# Designing a minibinder for a class II aldolase

The target is a class II aldolase from a Bacillota bacterium, and the starting binder is a helical protein of 91 residues.

Target sequence: MKDQALREKTIEISRLTLSRGLTIGTSGNVSARCEDGVSFLITPSGMDYDAIVPDDIVEVDIDTGGRTGRRVPSIETGLHRKIYMARPDVGAIVHVHPPLATGLAVARRPLPVIADMCALAFGGQVEVAEYGTSGSTELADNVVRALGSRNAVLMANHGSIGVGNDLDQALFIGDLLEKMCLTYYFATIAGGAVAITDEAINILKSGVGRTYGQPGEG

Starting binder: SEIDFLRQMLKENFAGVREAMIELLEELLKKAKGEQKEQVEDAIATLKRLKKELAGTDDDVEISRIAREMAKAAPVIKTAKEEQAEAAANN

This is the structural model for those sequences.
């Protein structure tokens, strides 16, 4: 089967979104760019993640939107496709409806850079994409615009998206976003959150003055 | 790996959040009475128990479970703050 291992990994990551509490039932969707860079793989619409087998994963051509496979892909397929078109560096996308990130999305409040890891992982403030109906071109355009060069975005009245260079990173980003929303919720209760300055963000992203691991390892 | 590095930063962040929650709950405990006192004491005990669990795992599923347990303290804090603020305003 074409891309057998990547199909298996896509299913594995989808199941992990359930076990990490990022989604319920069949909501949410996961995709990965194929190695050839021509197409991406995406979860089917409305199937129980425990029932999905590799043949149920749908292949979609990035340039044309043409679909290959026996299943109807996620209604958010157009959204995933537009991200891959706008961001050649993105190898995987995780879209979920976790309670805390969705709470910010409903409130239409961005997640500020409240900790060093927000700068390192997301690349900046996590913005809220303007509202659009599920499956619409408008929603896809709004998401691409709000995502920018960052690795996470909230979707007004909907949920969240994490992206990465592979499925492991995309899942980790989506999961980290929910956990940082917990930190933000607590900070709000404790009297308000204070964002890290743009200067600090730039220093963190450059790596200057930061040492991790053993000396001399490179 | 980069994920391993970010996971350790997250664990340190959650350790700090846990301690900040405990400090706030201990402050609320000074004025807490009756049911509020019991709820605040229970939240503190849970948060203190989670210290060893968080330090002892690198499993993201387990870290997610710990995060959800920590999150249960948030409504206790919110409710106690609101009740104490209401009582002060009525004086």
């Amino acid at each position: 089967m074409k891309d057998q291992a990547l199909r298996e990994k896509t299913i594995e990551i989808s199941r992990l979104t359930l076990s990490r509490g990022l989604t319920i039932g069949t909501s949410g969707n996961v995709s990965a760019r194929c190695e050839d860079g021509v197409s991406f793989l995406i979860t089917p619409s409305g199937m129980d993640y425990d029932a999905i087998v590799p043949d149920d994963i749908v292949e979609v051509d990035i340039d044309t939107g043409g679909r290959t496979g026996r299943r109807v892909p996620s209604i958010e397929t157009g959204l995933h496709r537009k991200i891959y078109m706008a961001r050649p560096d993105v190898g995987a996308i995780v879209h979920v409806h976790p309670p805390l990130a969705t709470g910010l999305a409903v409130a239409r409040r961005p997640l500020p850079v409240i900790a060093d890891m927000c700068a390192l992982a997301f690349g900046g403030q996590v913005e809220v994409a303007e509202y659009g109906t599920s499956g619409s071109t408008e929603l896809a355009d709004n998401v691409v615009r709000a995502l920018g060069s960052r690795n996470a975005v909230l979707m007004a009245n909907h949920g969240s998206i994490g992206v990465g260079n592979d499925l492991d990173q995309a899942l980790f980003i989506g999961d980290l976003l929910e956990k940082m929303c917990l930190t933000y919720y607590f900070a709000t209760i404790a009297g308000g959150a204070v964002a890290i300055t743009d200067e600090a963000i730039n220093i963190l992203k450059s790596g200057v003055g930061r040492t991790y691991g053993q000396p001399g390892e490179g | 790996s980069e994920i391993d590095f970010l996971r350790q930063m997250l664990k340190e962040n959650f350790a700090g959040v846990r301690e900040a929650m405990i400090e706030l709950l201990e402050e609320l405990l000074k004025k807490a009475k009756g049911e509020q006192k019991e709820q605040v004491e229970d939240a503190i005990a849970t948060l203190k128990r989670l210290k060893k669990e968080l330090a002892g795992t690198d499993d993201d599923v387990e870290i997610s479970r710990i995060a959800r347990e920590m999150a249960k303290a948030a409504p206790v804090i919110k409710t106690a703050k609101e009740e104490q603020a209401e009582a002060a305003a009525n004086n």

The binder rests on the target through helices 1 and 3. Helix 1 runs along a largely hydrophobic surface that includes target M117, L120, F172, L176 and F186. Helix 3 reaches from target R20 and K179 to Y185 and I189.

All structures and binding effects here are computed, not measured. Each mutant is made from, and compared with, the best design so far, called the parent.

## 1. Mutant S64R

Problem: What effect does S64R have on the binder's affinity for the target?

Solution: Predicted affinity falls sharply, and the parent stays. In helix 3, S64 lies against target R20 and hydrogen-bonds to target K179. The mutant cannot be placed reliably on the target, perhaps because a long, positive side chain crowds and repels these positive neighbours.

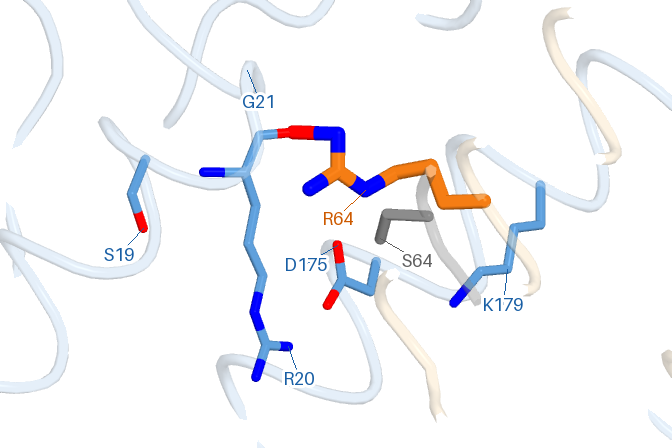
S64R near target R20, D175 and K179, with the old side chain gray, the new one orange and target residues blue. Here and below, any dashes link polar atoms that lie close in one sampled model; the description keeps to bonds found in a majority of the models.

## 2. Mutant A67F

Problem: Is A67F a good idea or a bad idea for binding?

Solution: A very good idea: predicted affinity rises greatly, making this the new parent. A67, in helix 3, only grazes target L182, whereas phenylalanine lies against target L100, E178, K179 and L182. The added packing may help in this parent, although some contacts elsewhere are lost.

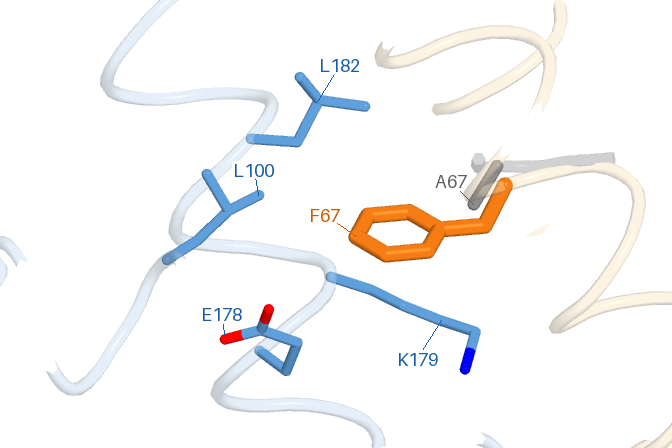
A67F with target L100, E178, K179 and L182.

## 3. Mutant R7M/S64D

Problem: How would you describe the impact of R7M with S64D on binding?

Solution: Strongly negative, by prediction, so both are dropped. M7 improves helix 1's contact with target F172. D64 forms a salt bridge with target K179 but sits near the negative target D175, which serine could hydrogen-bond to. Repulsion is a plausible cause, though R7M may contribute.

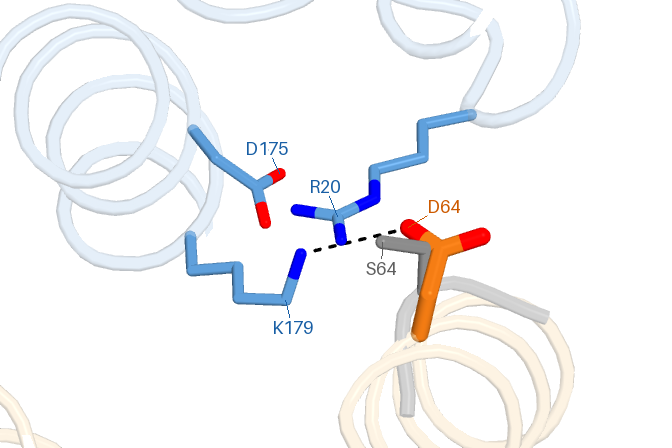
S64D with target R20, D175 and K179.

## 4. Mutant E2K/I3F

Problem: What do E2K and I3F together do to affinity?

Solution: Predicted affinity increases, and both are kept. In the N-terminal loop, E2 only brushes target Q169, while K2 forms a salt bridge with target D166. Like isoleucine, F3 contacts target D168, Q169 and F172. The charge pairing, the broader ring or both could be responsible.

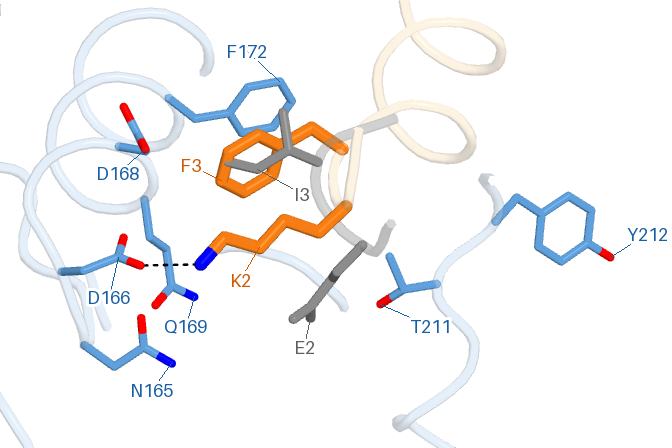
E2K and I3F near target D166, D168, Q169 and F172.

## 5. Mutant S64K

Problem: S64K: good idea or bad idea?

Solution: Bad idea; predicted binding drops steeply, and serine stays. As with arginine, no dependable binding arrangement emerges. The polar site by target R20 and K179 seems to suit a small, neutral hydrogen-bonding group better than a charge.

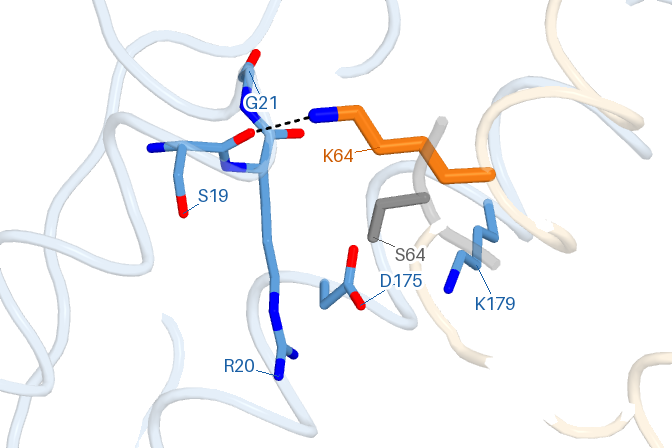
S64K near target R20, D175 and K179.

## 6. Mutant A74L

Problem: How would you describe the impact of A74L?

Solution: Positive, the prediction says, and this becomes the parent. In helix 3, alanine contacts target Y185, and leucine also reaches target L182, F186 and I189. It probably fills out a hydrophobic patch that alanine leaves partly uncovered.

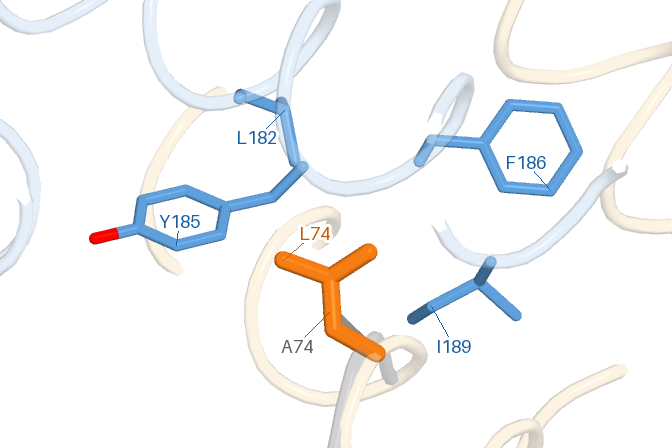
A74L with target L182, Y185, F186 and I189.

## 7. Mutant M9F/K81L

Problem: How does affinity respond to M9F with K81L?

Solution: Predicted affinity decreases, and neither is kept. In helix 1, M9 covers target D116, M117 and L120. The stiffer F9 keeps M117 and gains A115 but loses the others, and nearby binder residues lose contacts too. In helix 3, L81 gives up lysine's hydrogen bond to the target I189 backbone. Either change could be costly.

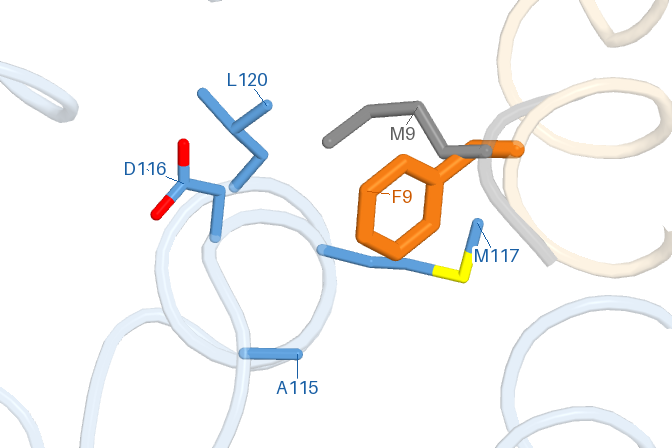
M9F with target A115, D116, M117 and L120.

## 8. Mutant N13P/K81L

Problem: Is pairing N13P with K81L a good idea or a bad one?

Solution: A very bad one; modelled binding drops heavily, and the parent stands. N13 rests on target M117 and hydrogen-bonds to target T183. Proline makes no lasting contact and may distort helix 1. L81 lies against target I189 but again lacks the hydrogen bond, so the blame cannot be divided.

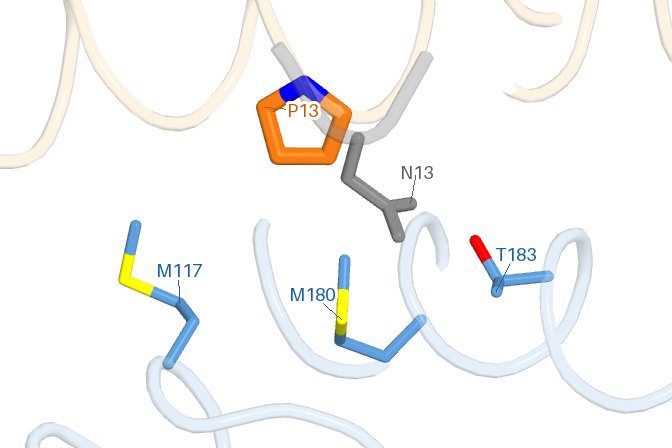
N13P with target M117, M180 and T183.

## 9. Mutant F3Y/F67Y

Problem: How would you describe the impact of F3Y with F67Y?

Solution: Negative in the model, so both are discarded. Each tyrosine keeps phenylalanine's neighbours, and Y67 adds a hydrogen bond to target E178. The contacts do not explain the decline.

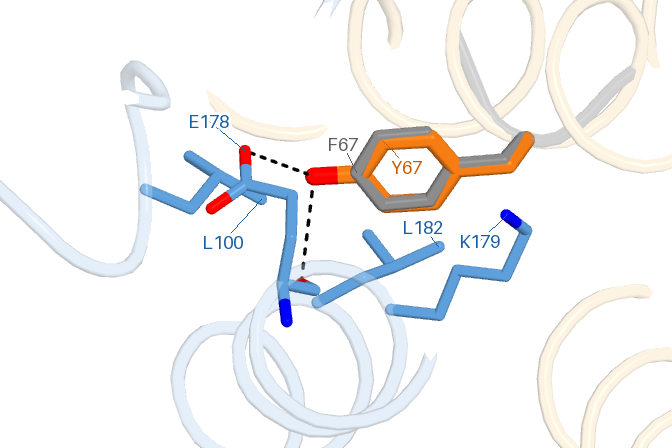
F67Y with target L100, E178, K179 and L182.

## 10. Mutant D60M/F67W

Problem: What effect do D60M and F67W have on affinity?

Solution: Predicted affinity decreases greatly, and the parent is unchanged. M60, in helix 3, still touches target R20 but cannot form aspartate's salt bridge. W67 adds a hydrogen bond to the target K179 backbone, while binder F14 and I63 lose contacts. The missing charge, the extra bulk or both may be at fault.

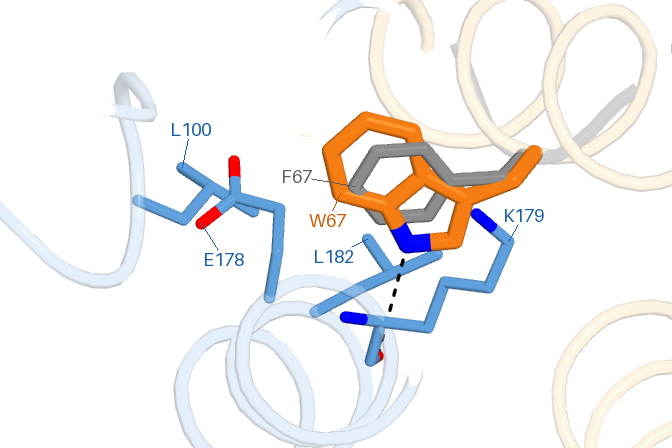
F67W with target L100, E178, K179 and L182.

## 11. Mutant A71D

Problem: A71D: good idea or bad idea?

Solution: Neither, really. Predicted binding holds steady, and alanine stays. This helix 3 position trades a faint contact with target L182 for packing against target L100, with no salt bridge for the new charge.

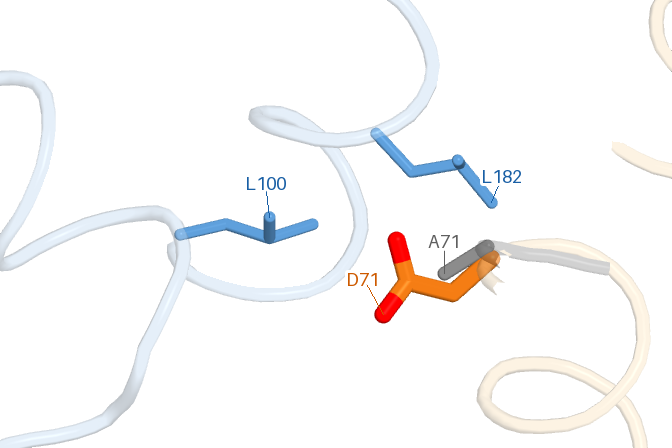
A71D with target L100 and L182.

## 12. Mutant F67V

Problem: How would you describe the impact of F67V?

Solution: Negligible, by prediction, and the parent is retained. Valine keeps only target K179 among the ring's partners. Meanwhile binder N13 reaches target M180, and binder S64 hydrogen-bonds to target D175. Such adjustments may compensate. Despite its earlier benefit, the ring appears dispensable in this parent.

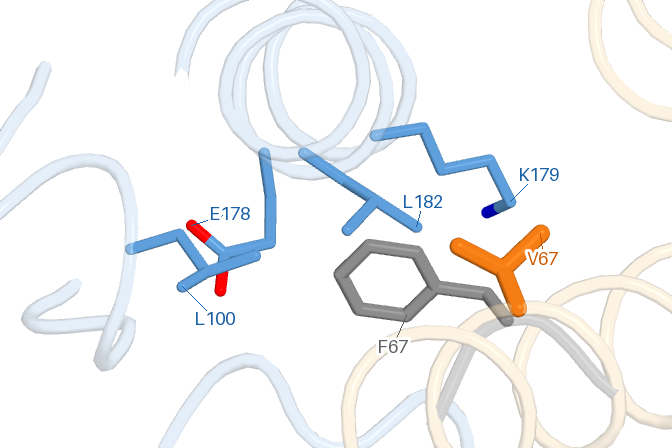
F67V with target L100, E178, K179 and L182.

## 13. Mutant M21P/L24A

Problem: What do M21P and L24A do to affinity?

Solution: Predicted affinity falls steeply, and neither is kept. Both parent residues lie in helix 1 against target F186. P21 keeps that contact, but A24 merely skims target I189. Binder A20 also leaves F186, and binder N13 loses its hydrogen bond to target T183. A proline kink, reduced packing or both could explain this.

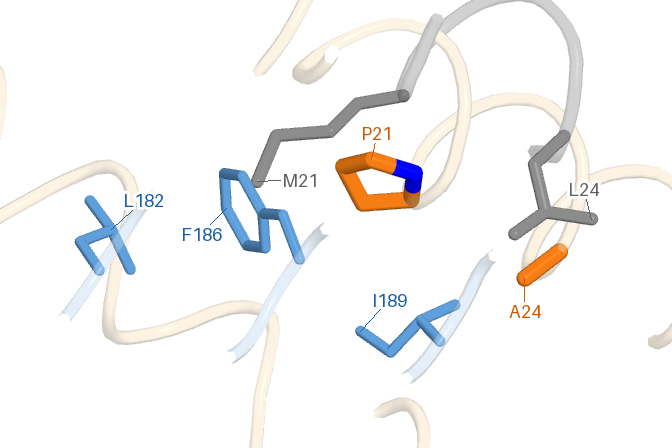
M21P and L24A with target L182, F186 and I189.

## 14. Mutant L6V

Problem: Is L6V a good idea or a bad idea?

Solution: Bad idea; predicted binding drops, and leucine stays. From helix 1, L6 spans target M117, L120 and F172. Valine keeps F172 and gains target L176 but seems too short to reach the others.

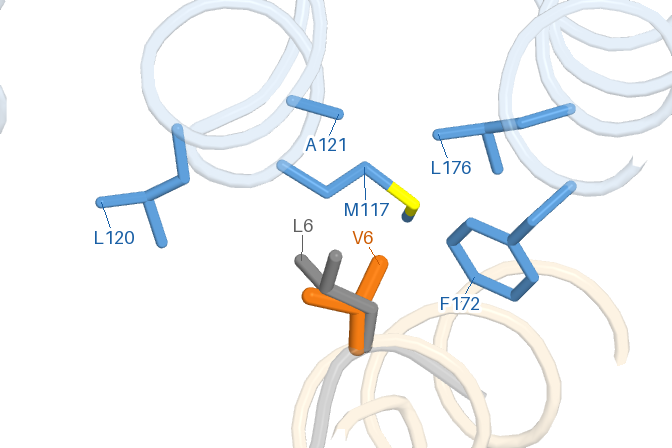
L6V with target M117, L120, F172 and L176.

## 15. Mutant L10V/F67Y

Problem: How would you describe the impact of L10V with F67Y?

Solution: Negative, as computed, so both are dropped. L10 sits against target M117, L176 and K179, which valine scarcely reaches. Y67 again hydrogen-bonds to target E178. Looser helix 1 packing is a plausible cause, but tyrosine also appears in mutant 9 and may contribute.

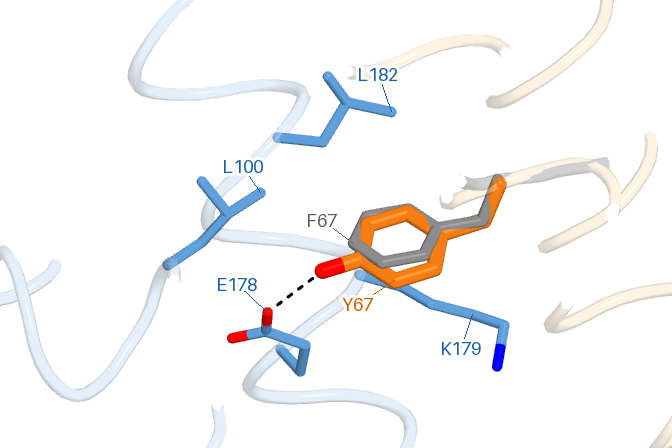
F67Y with target L100, E178, K179 and L182.

## 16. Mutant V61T/F67S

Problem: How does affinity respond to V61T with F67S?

Solution: Predicted affinity increases, and both are kept. In helix 3, V61 hardly meets target S19 and R20, while threonine packs against both and hydrogen-bonds to R20. S67 gives up most of the ring's contacts, but binder S64 gains a hydrogen bond to target D175, and binder R68 and I77 add packing. Helix 3 may settle more favorably, though neither mutation can be credited alone.

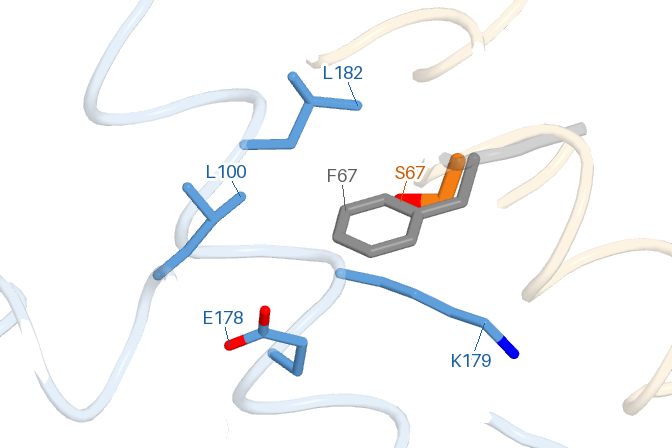
F67S with target L100, E178, K179 and L182.

## What this target wants from a binder

Mutant 16 is the best design overall. It differs from the start by E2K, I3F, V61T, A67S and A74L, and is predicted to bind far better, with a confidently modelled interface.

Final binder: SKFDFLRQMLKENFAGVREAMIELLEELLKKAKGEQKEQVEDAIATLKRLKKELAGTDDDTEISRISREMAKALPVIKTAKEEQAEAAANN

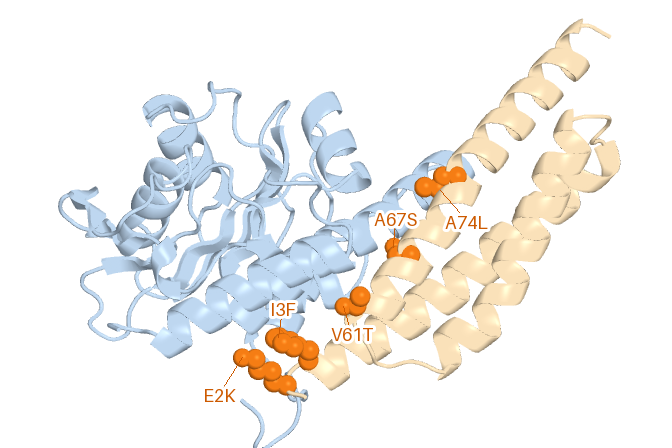
The final complex, with the target pale blue, the binder pale orange and side chains that differ from the start as orange spheres.

The predictions favor hydrophobic side chains with enough reach: binder L6, M9 and L10 around target M117, and binder L74 against target L182, Y185, F186 and I189. Binder V17, M21 and L24 also cover target F186. Of these, only L6 and L74 are tested singly.

At polar sites, they favor a small, neutral serine at binder position 64. Evidence from paired mutations also supports binder D60 and T61 facing target R20, K2 facing target D166, F3 against target F172, N13 bonding to target T183, and K81 bonding to the target I189 backbone.

Binder position 67 depends on context: phenylalanine helps early, yet valine matches it later and the best design carries serine. The predictions argue against a charge at 64 and against shortening L6. Less certainly, they disfavor shortening L10, prolines in helix 1, and tyrosine or tryptophan at 67.